Interviewer: A phenylalanine on a strand of the target, a bacterial MoaD family protein, lies beneath two helices of a 94-residue minibinder.

The target is: MDMKVKFFAYIRDYTNSREIEFGYCKTVRELLQRLCKKYGQKFKDRVFKGEELSGEVLILVNGRDIVHLNHLNTTLNEDDEICIFPVIAGG

The binder starts as: DSEEMREFLREKLGDVLSLLKKNGLLNDEQVEVVVNLLAGADSEEKMNEVKDEVVEFVEEVGRRRGMSDEEIERRVEIARDVLELLIEQILKYR

Co-folded model of the target and the binder:
């Protein structure tokens, strides 16, 4: 089953896609790690700072920010919709 | 009902709405105005008018603050995409 991943605003500069179908991942961490492998270092630098989220993106699972779920350990279901938005550093 | 729609927006789309604040595009009071305008809009056309007004406001604030064209464009792009997602979710709810 394929998950739906949507990229918003200038995140699309790094993915060249508005939306993709992506293979099932058990957690948000796994999803983001595999997306980083697919899209490369520039995408990875936006998403991660070391092993943690950089603070430059906001991740929604079915409309809910993962900070209100289980952060990177948030478990995913096969039909989940993931949205990745940028957060402008320094305002 | 307008009150039911406001509650839907706050409870189910609060994290989407927060992007407007987290990106410094709107303050708390301005987000509440957007919530009320969207809840009162009875058509996709009226909701798109709200989107256009928010985008224009974000652009105007950027120009008034002396932001570069590039920074204004990034802010506008985020505002537009957030409002498009909100409208999409409202239409699915109704």
């Amino acid at each position: 089953m394929d998950m739906k991943v949507k990229f918003f605003a200038y995140i699309r500069d790094y993915t060249n896609s508005r939306e993709i179908e992506f293979g099932y991942c058990k957690t948000v961490r796994e999803l983001l790690q595999r997306l980083c492998k697919k899209y490369g270092q520039k995408f990875k630098d936006r998403v991660f700072k070391g092993e943690e989220l950089s603070g430059e993106v906001l991740i929604l699972v079915n409309g809910r920010d993962i900070v209100h779920l289980n952060h990177l350990n948030t478990t995913l279901n096969e039909d989940d919709e993931i949205c990745i938005f940028p957060v402008i550093a320094g305002g | 009902d307008s009150e039911e729609m406001r509650e839907f927006l706050r409870e189910k789309l609060g994290d989407v709405l927060s992007l407007l604040k987290k990106n410094g595009l709107l303050n708390d009071e301005q987000v509440e105005v957007v919530v009320n305008l969207l809840a009162g809009a009875d058509s996709e056309e009226k909701m798109n008018e709200v989107k256009d007004e928010v985008v224009e406001f974000v652009e105007e604030v950027g120009r008034r603050r002396g932001m570069s064209d590039e920074e204004i464009e990034r802010r506008v792009e985020i505002a537009r995409d957030v409002l498009e997602l909100l409208i999409e979710q409202i239409l699915k709810y109704r």

What kind of evidence do we have?

Designer: Every structure and outcome here is computed, and none has been tested at the bench.

Interviewer: In binder helix 4, Arg74 rests on target Tyr10, and Arg75 grazes target Ile88 and Gly91. Does binding survive R74W with R75T intact?

Designer: No, it is predicted to weaken sharply. No reliable bound arrangement emerges, so contacts cannot show which edit is responsible.

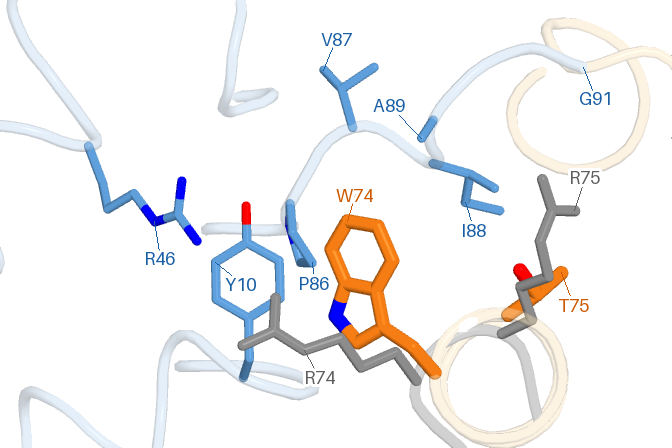
R74W and R75T near target Tyr10 and Ile88, with old side chains gray, new ones orange and target residues blue. Dashes in these pictures mark polar contacts in a single prediction; some don't hold up in repeat predictions, and the text doesn't count them.

Interviewer: Binder Asn23, in helix 1, hydrogen-bonds to the backbone of target Ile88; Glu56, in helix 3, has no lasting target contact. How do N23T and E56R affect complex formation?

Designer: It is predicted to be disfavoured. Thr23 only brushes target Ile88, and packing on target Leu58 and Pro86 is reduced. Threonine may be too short to make the hydrogen bond.

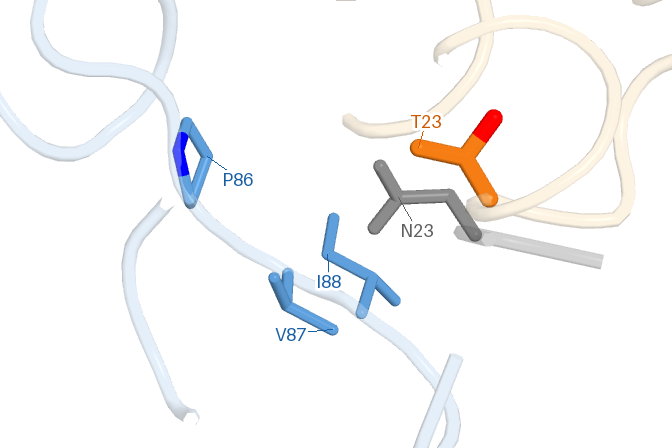
N23T beside target Pro86, Val87 and Ile88.

Interviewer: Binder Glu77, in helix 4, touches target Ala9 and pairs with target Arg12; Val61, in helix 3, makes no steady contact. How do V61A and E77W alter the interaction?

Designer: The modelled interaction is enhanced, and this mutant becomes the running best. Trp77 lies against target Ala9, Tyr10 and Asp13, while binder Ile78 reaches target Tyr10 and binder Leu85 reaches target Phe8. The broad ring plausibly repays the lost salt bridge, though V61A may contribute.

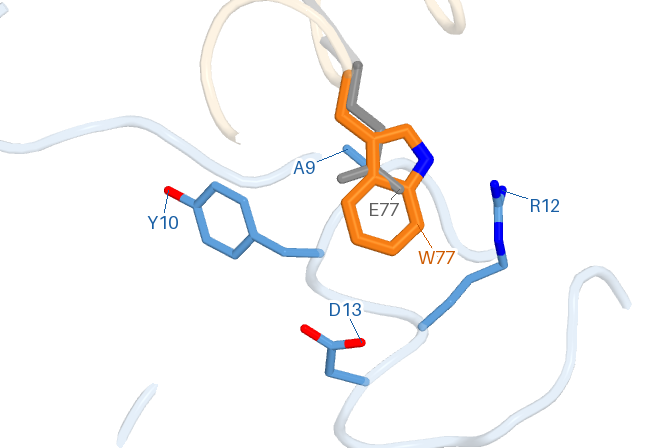
E77W with target Ala9, Tyr10, Arg12 and Asp13.

Interviewer: Binder Asn23 has its backbone bond, and Glu84, in helix 4, has no regular partner. Do N23H and E84K weaken or strengthen association?

Designer: They weaken it greatly in the prediction. His23 bonds to the backbone of target Pro86 and Ile88, but Lys84 sits near target Arg18, and binder Ile78 leaves target Tyr10. Repulsion or shifted packing may outweigh the added bonding.

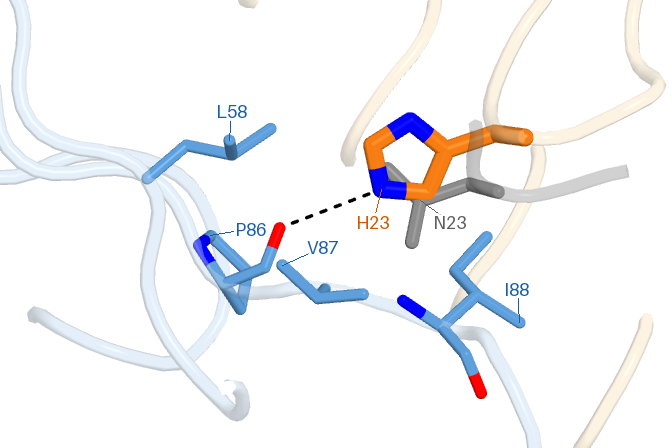
N23H with target Leu58, Pro86, Val87 and Ile88.

Interviewer: Binder Met67, in a loop, has no stable contact, and Gln89, in helix 4, skims target Glu81. Is M67F with Q89K a stronger binder, a weaker one, or no change?

Designer: A stronger binder, as predicted here, and both edits carry forward. Lys89 forms a salt bridge with target Glu81, which may outweigh its closeness to target Lys6. Phe67 makes no steady contact, but its share cannot be separated.

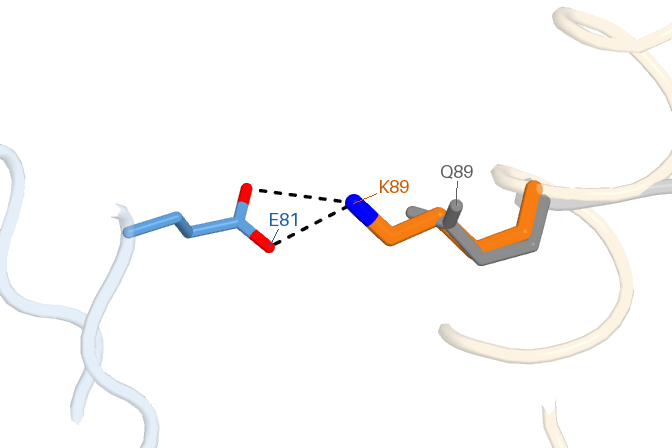
Q89K beside target Glu81.

Interviewer: Binder Lys22, in helix 1, leans on target Leu58, and Ile78 nestles against target Tyr10, Pro86 and Ile88. Which way do K22R and I78V shift affinity?

Designer: Downward; predicted affinity drops. Arg22 pairs with target Asp65, but Val78 retains only target Ile88. The smaller side chain probably underfills that hydrophobic patch.

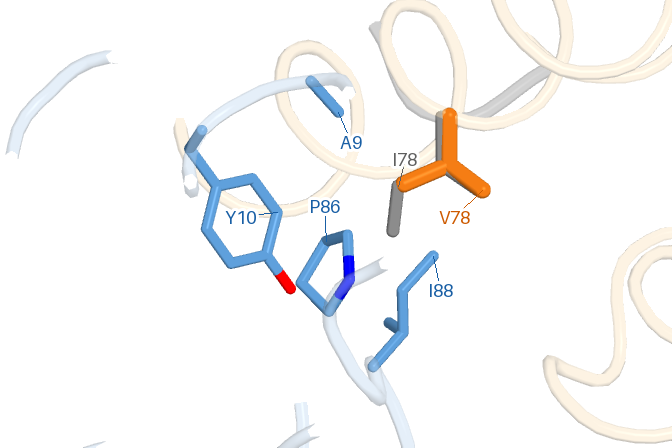
I78V with target Tyr10, Pro86 and Ile88.

Interviewer: Binder Val16, in helix 1, just reaches target Leu60 and Gly63, and Lys22 still meets target Leu58. Does binding survive V16F with K22H?

Designer: No, it is expected to weaken greatly. Phe16 presses on target Leu60, Gly63, Cys83 and Phe85, and His22 on target Leu58 and Val87. The added contacts do not explain the loss, though the larger ring may crowd the interface.

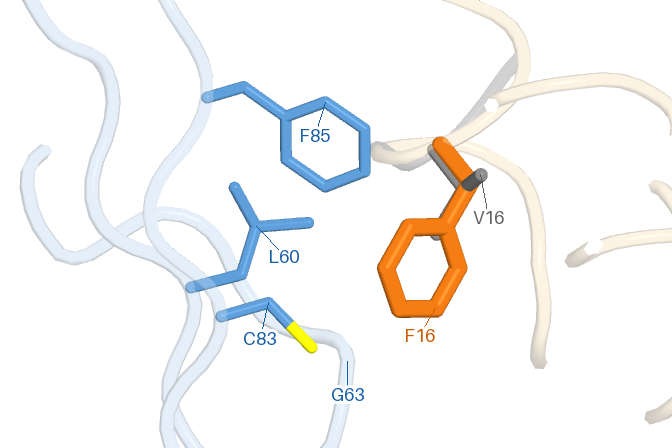
V16F among target Leu60, Gly63, Cys83 and Phe85.

Interviewer: In binder helix 4, Ile78 occupies its patch and Leu85 covers target Phe8 and Phe85. What do I78L and L85M do to complex formation?

Designer: It is predicted to be strongly disfavoured. Leu78 trades target Tyr10 for Ala9, and Met85 trades target Phe85 for Cys83. Each loses an aromatic partner, suggesting that shape matters as well as hydrophobicity.

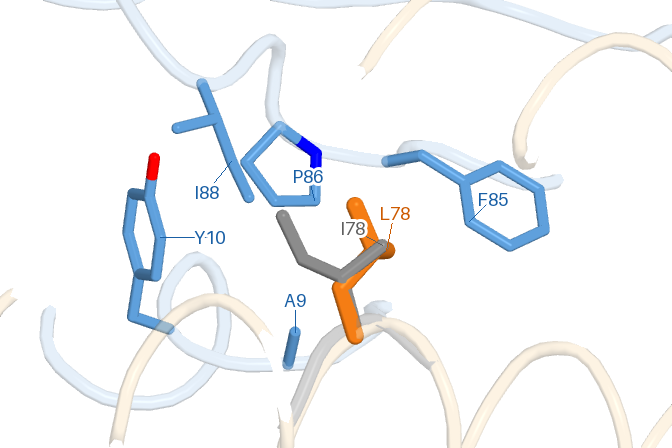
I78L with target Ala9, Tyr10, Pro86 and Ile88.

Interviewer: Binder Asp81, a turn from Ile78, touches target Phe8, bonds to the backbone of target Ala9 and pairs with target Arg12. How do I78V and D81I alter the interaction?

Designer: The computed interaction is severely diminished, with no dependable placement of the binder. Isoleucine cannot make aspartate's polar contacts, which may be why this fares worse than the earlier mutant containing I78V.

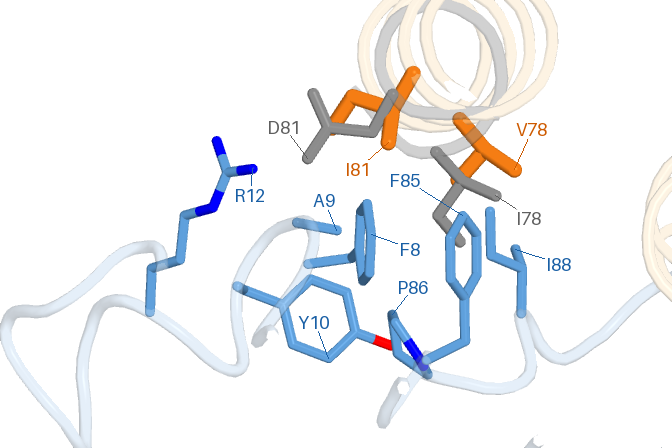
D81I and I78V near target Phe8, Ala9, Tyr10 and Arg12.

Interviewer: Binder Asp15, in helix 1, lies against target Arg64 and Asp65, bonding to the latter's backbone and to target His68. Glu88, in helix 4, pairs with target Lys6. Do D15E and E88R weaken or strengthen association?

Designer: They weaken predicted association considerably. Glu15 keeps target His68 but loses the backbone bond and nears the charge of target Asp65; Arg88 has no steady partner. Either loss could be responsible.

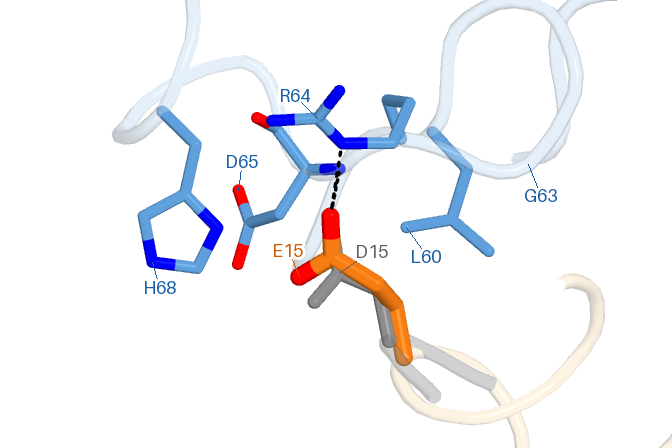
D15E with target Arg64, Asp65 and His68.

Interviewer: In binder helix 1, Lys12 grazes target Gly63 and Lys22 rests on target Leu58. Where does K12E with K22I belong: stronger, weaker or unchanged?

Designer: Stronger in the prediction, making it the running best. Glu12 still only grazes target Gly63, while Ile22 settles on target Val87. That hydrophobic pairing may help, as may the altered charge.

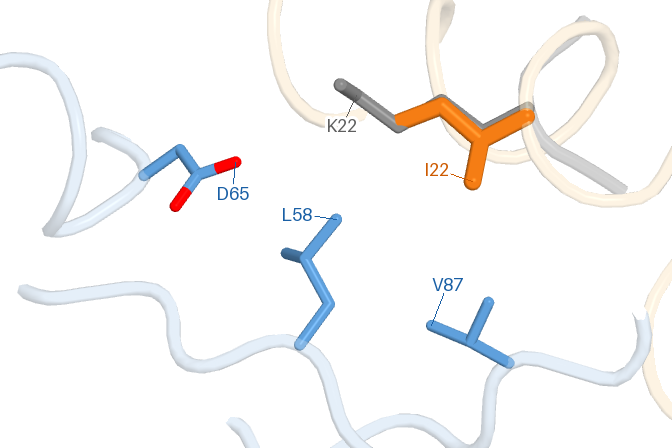
K22I with target Leu58, Asp65 and Val87.

Interviewer: Binder Val16 still skims target Leu60 and Gly63, and Asn23 bonds to target Ile88. Which way do V16Q and N23Y move affinity?

Designer: Downward; predicted affinity falls steeply. The binder's position becomes uncertain, so crowding by the larger side chains is only a guess.

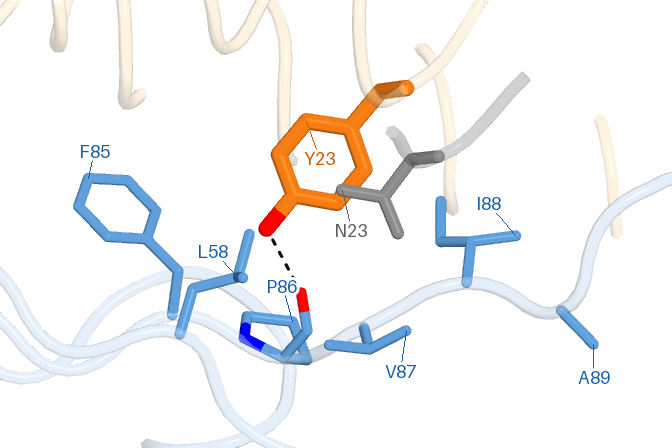
N23Y near target Pro86, Val87 and Ile88.

Interviewer: Binder Trp77 covers target Ala9, Tyr10 and Asp13, and Leu85 covers target Phe8 and Phe85. Does binding survive W77E with L85Y?

Designer: Yes, it is predicted to stay about the same, and the running best stands. Glu77 regains target Arg12 and bonds to the backbone of target Tyr10. Tyr85 touches target Phe8 and Cys83 and hydrogen-bonds to target Glu81. The edits may each be neutral, or may cancel.

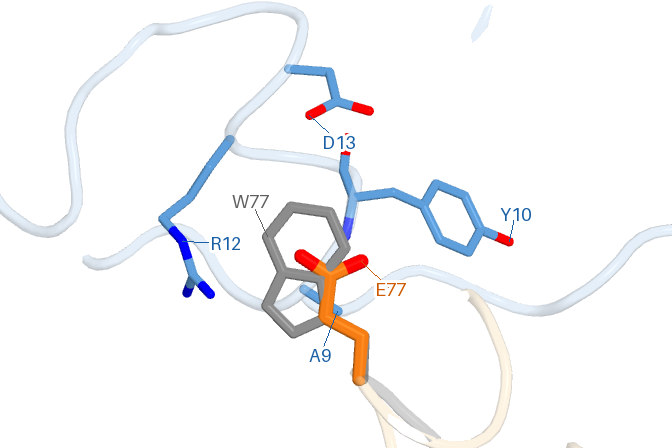
W77E with target Ala9, Tyr10, Arg12 and Asp13.

Interviewer: Binder Val16 sits lightly by target Leu60 and Gly63, and Arg75 now lies against target Ile88. How do V16Y and R75Y affect complex formation?

Designer: It is predicted to be heavily disfavoured, with no trustworthy bound structure. Every mutant enlarging Val16 has fared badly, hinting at limited room, although each carries a second edit.

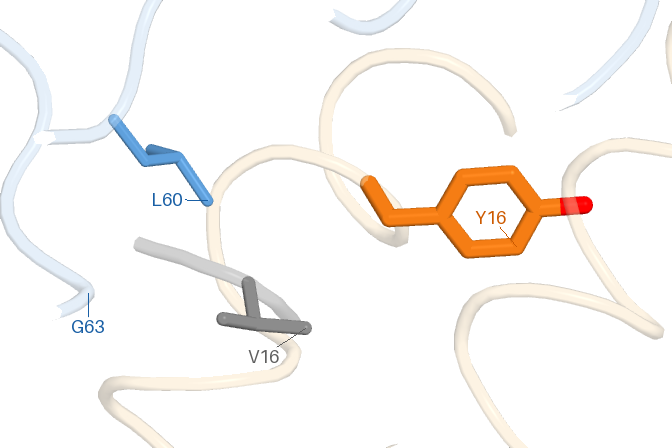
V16Y laid onto the earlier design's pose, beside target Leu60 and Gly63.

Interviewer: Binder Asn23 holds the backbone of target Ile88, and Leu85 meets target Phe8 and Phe85. How do N23L and L85Y alter the interaction?

Designer: The modelled interaction is much diminished. Leu23 touches target Val87 and Ile88 without the hydrogen bond, and binder Ile22 loses target Val87. Tyr85 again bonds to target Glu81. Since L85Y is tolerated alongside W77E, N23L is the likelier cause.

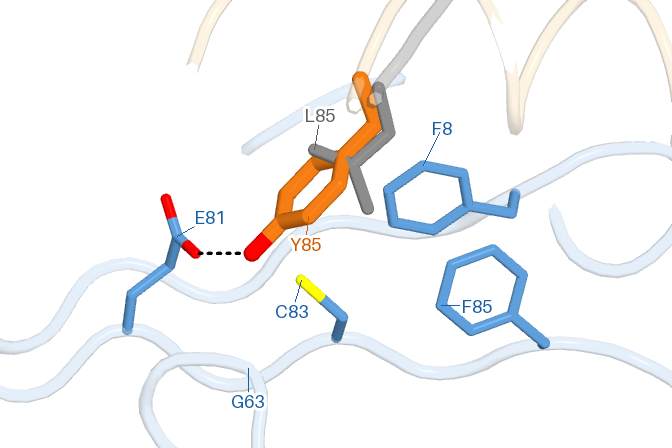
L85Y with target Phe8, Glu81, Cys83 and Phe85.

Interviewer: Binder Leu19, in helix 1, contacts target Leu58 and Phe85, and Val82, in helix 4, shares that phenylalanine. Do L19Y and V82I weaken or strengthen association?

Designer: They are predicted to weaken it greatly. Both keep their partners, and Tyr19 adds a bond to the backbone of target Pro86. However, binder Ile22 loses target Val87 and binder Trp77 loses target Asp13, so the extra central bulk may unseat the edges.

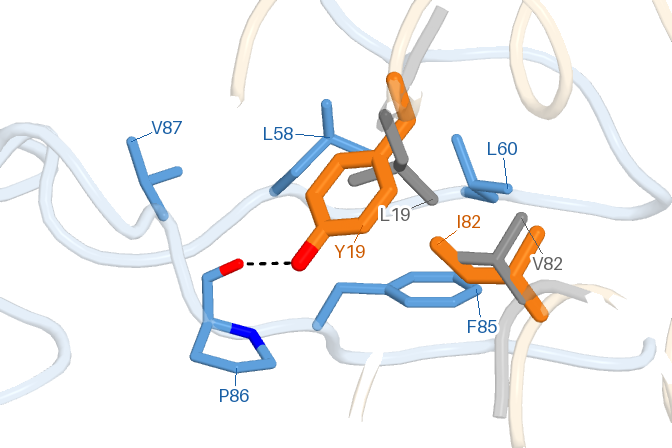
L19Y and V82I with target Leu58, Phe85 and Pro86.

Interviewer: Which design is best overall?

Designer: The one carrying K12E, K22I, V61A, M67F, E77W and Q89K. It is predicted to bind far better than the start, with a confidently modelled interface.

Its sequence is: DSEEMREFLREELGDVLSLLKINGLLNDEQVEVVVNLLAGADSEEKMNEVKDEVVEFVEEAGRRRGFSDEEIERRVWIARDVLELLIEKILKYR

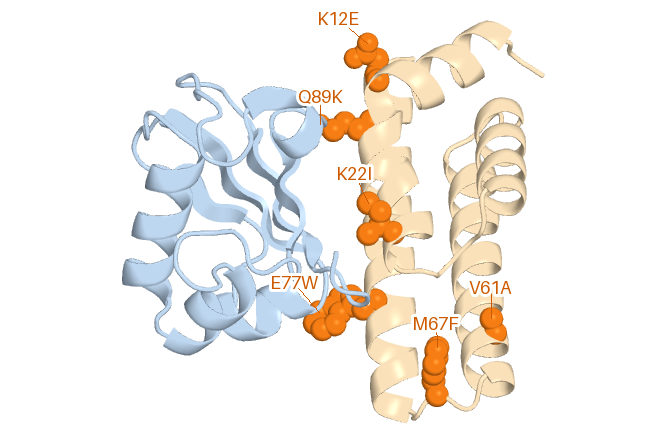
The final complex, with the target pale blue, the binder pale orange and side chains that differ from the start as orange spheres.

Interviewer: What does this target want from a binder?

Designer: The predictions favour a closely fitted aliphatic centre: binder Leu19, Val82 and Leu85 around target Phe85, Ile78 against target Tyr10, Pro86 and Ile88, and Ile22 on target Val87. Around it, they favour short polar side chains that bond to the target's backbone, namely binder Asp15, Asn23 and Asp81. Binder Glu88 and Lys89 complement target Lys6 and Glu81, while binder Arg74 and Arg75 rest on target Tyr10 and Ile88. Tryptophan suits binder position 77, though glutamate there with tyrosine at 85 does about as well.

Because the edits come in pairs, single positions remain inferences. Still, the predictions argue against extra bulk at binder positions 16 and 19, reshaping Ile78, replacing the backbone-bonding residues or reversing the charge at 88, even when new contacts appear.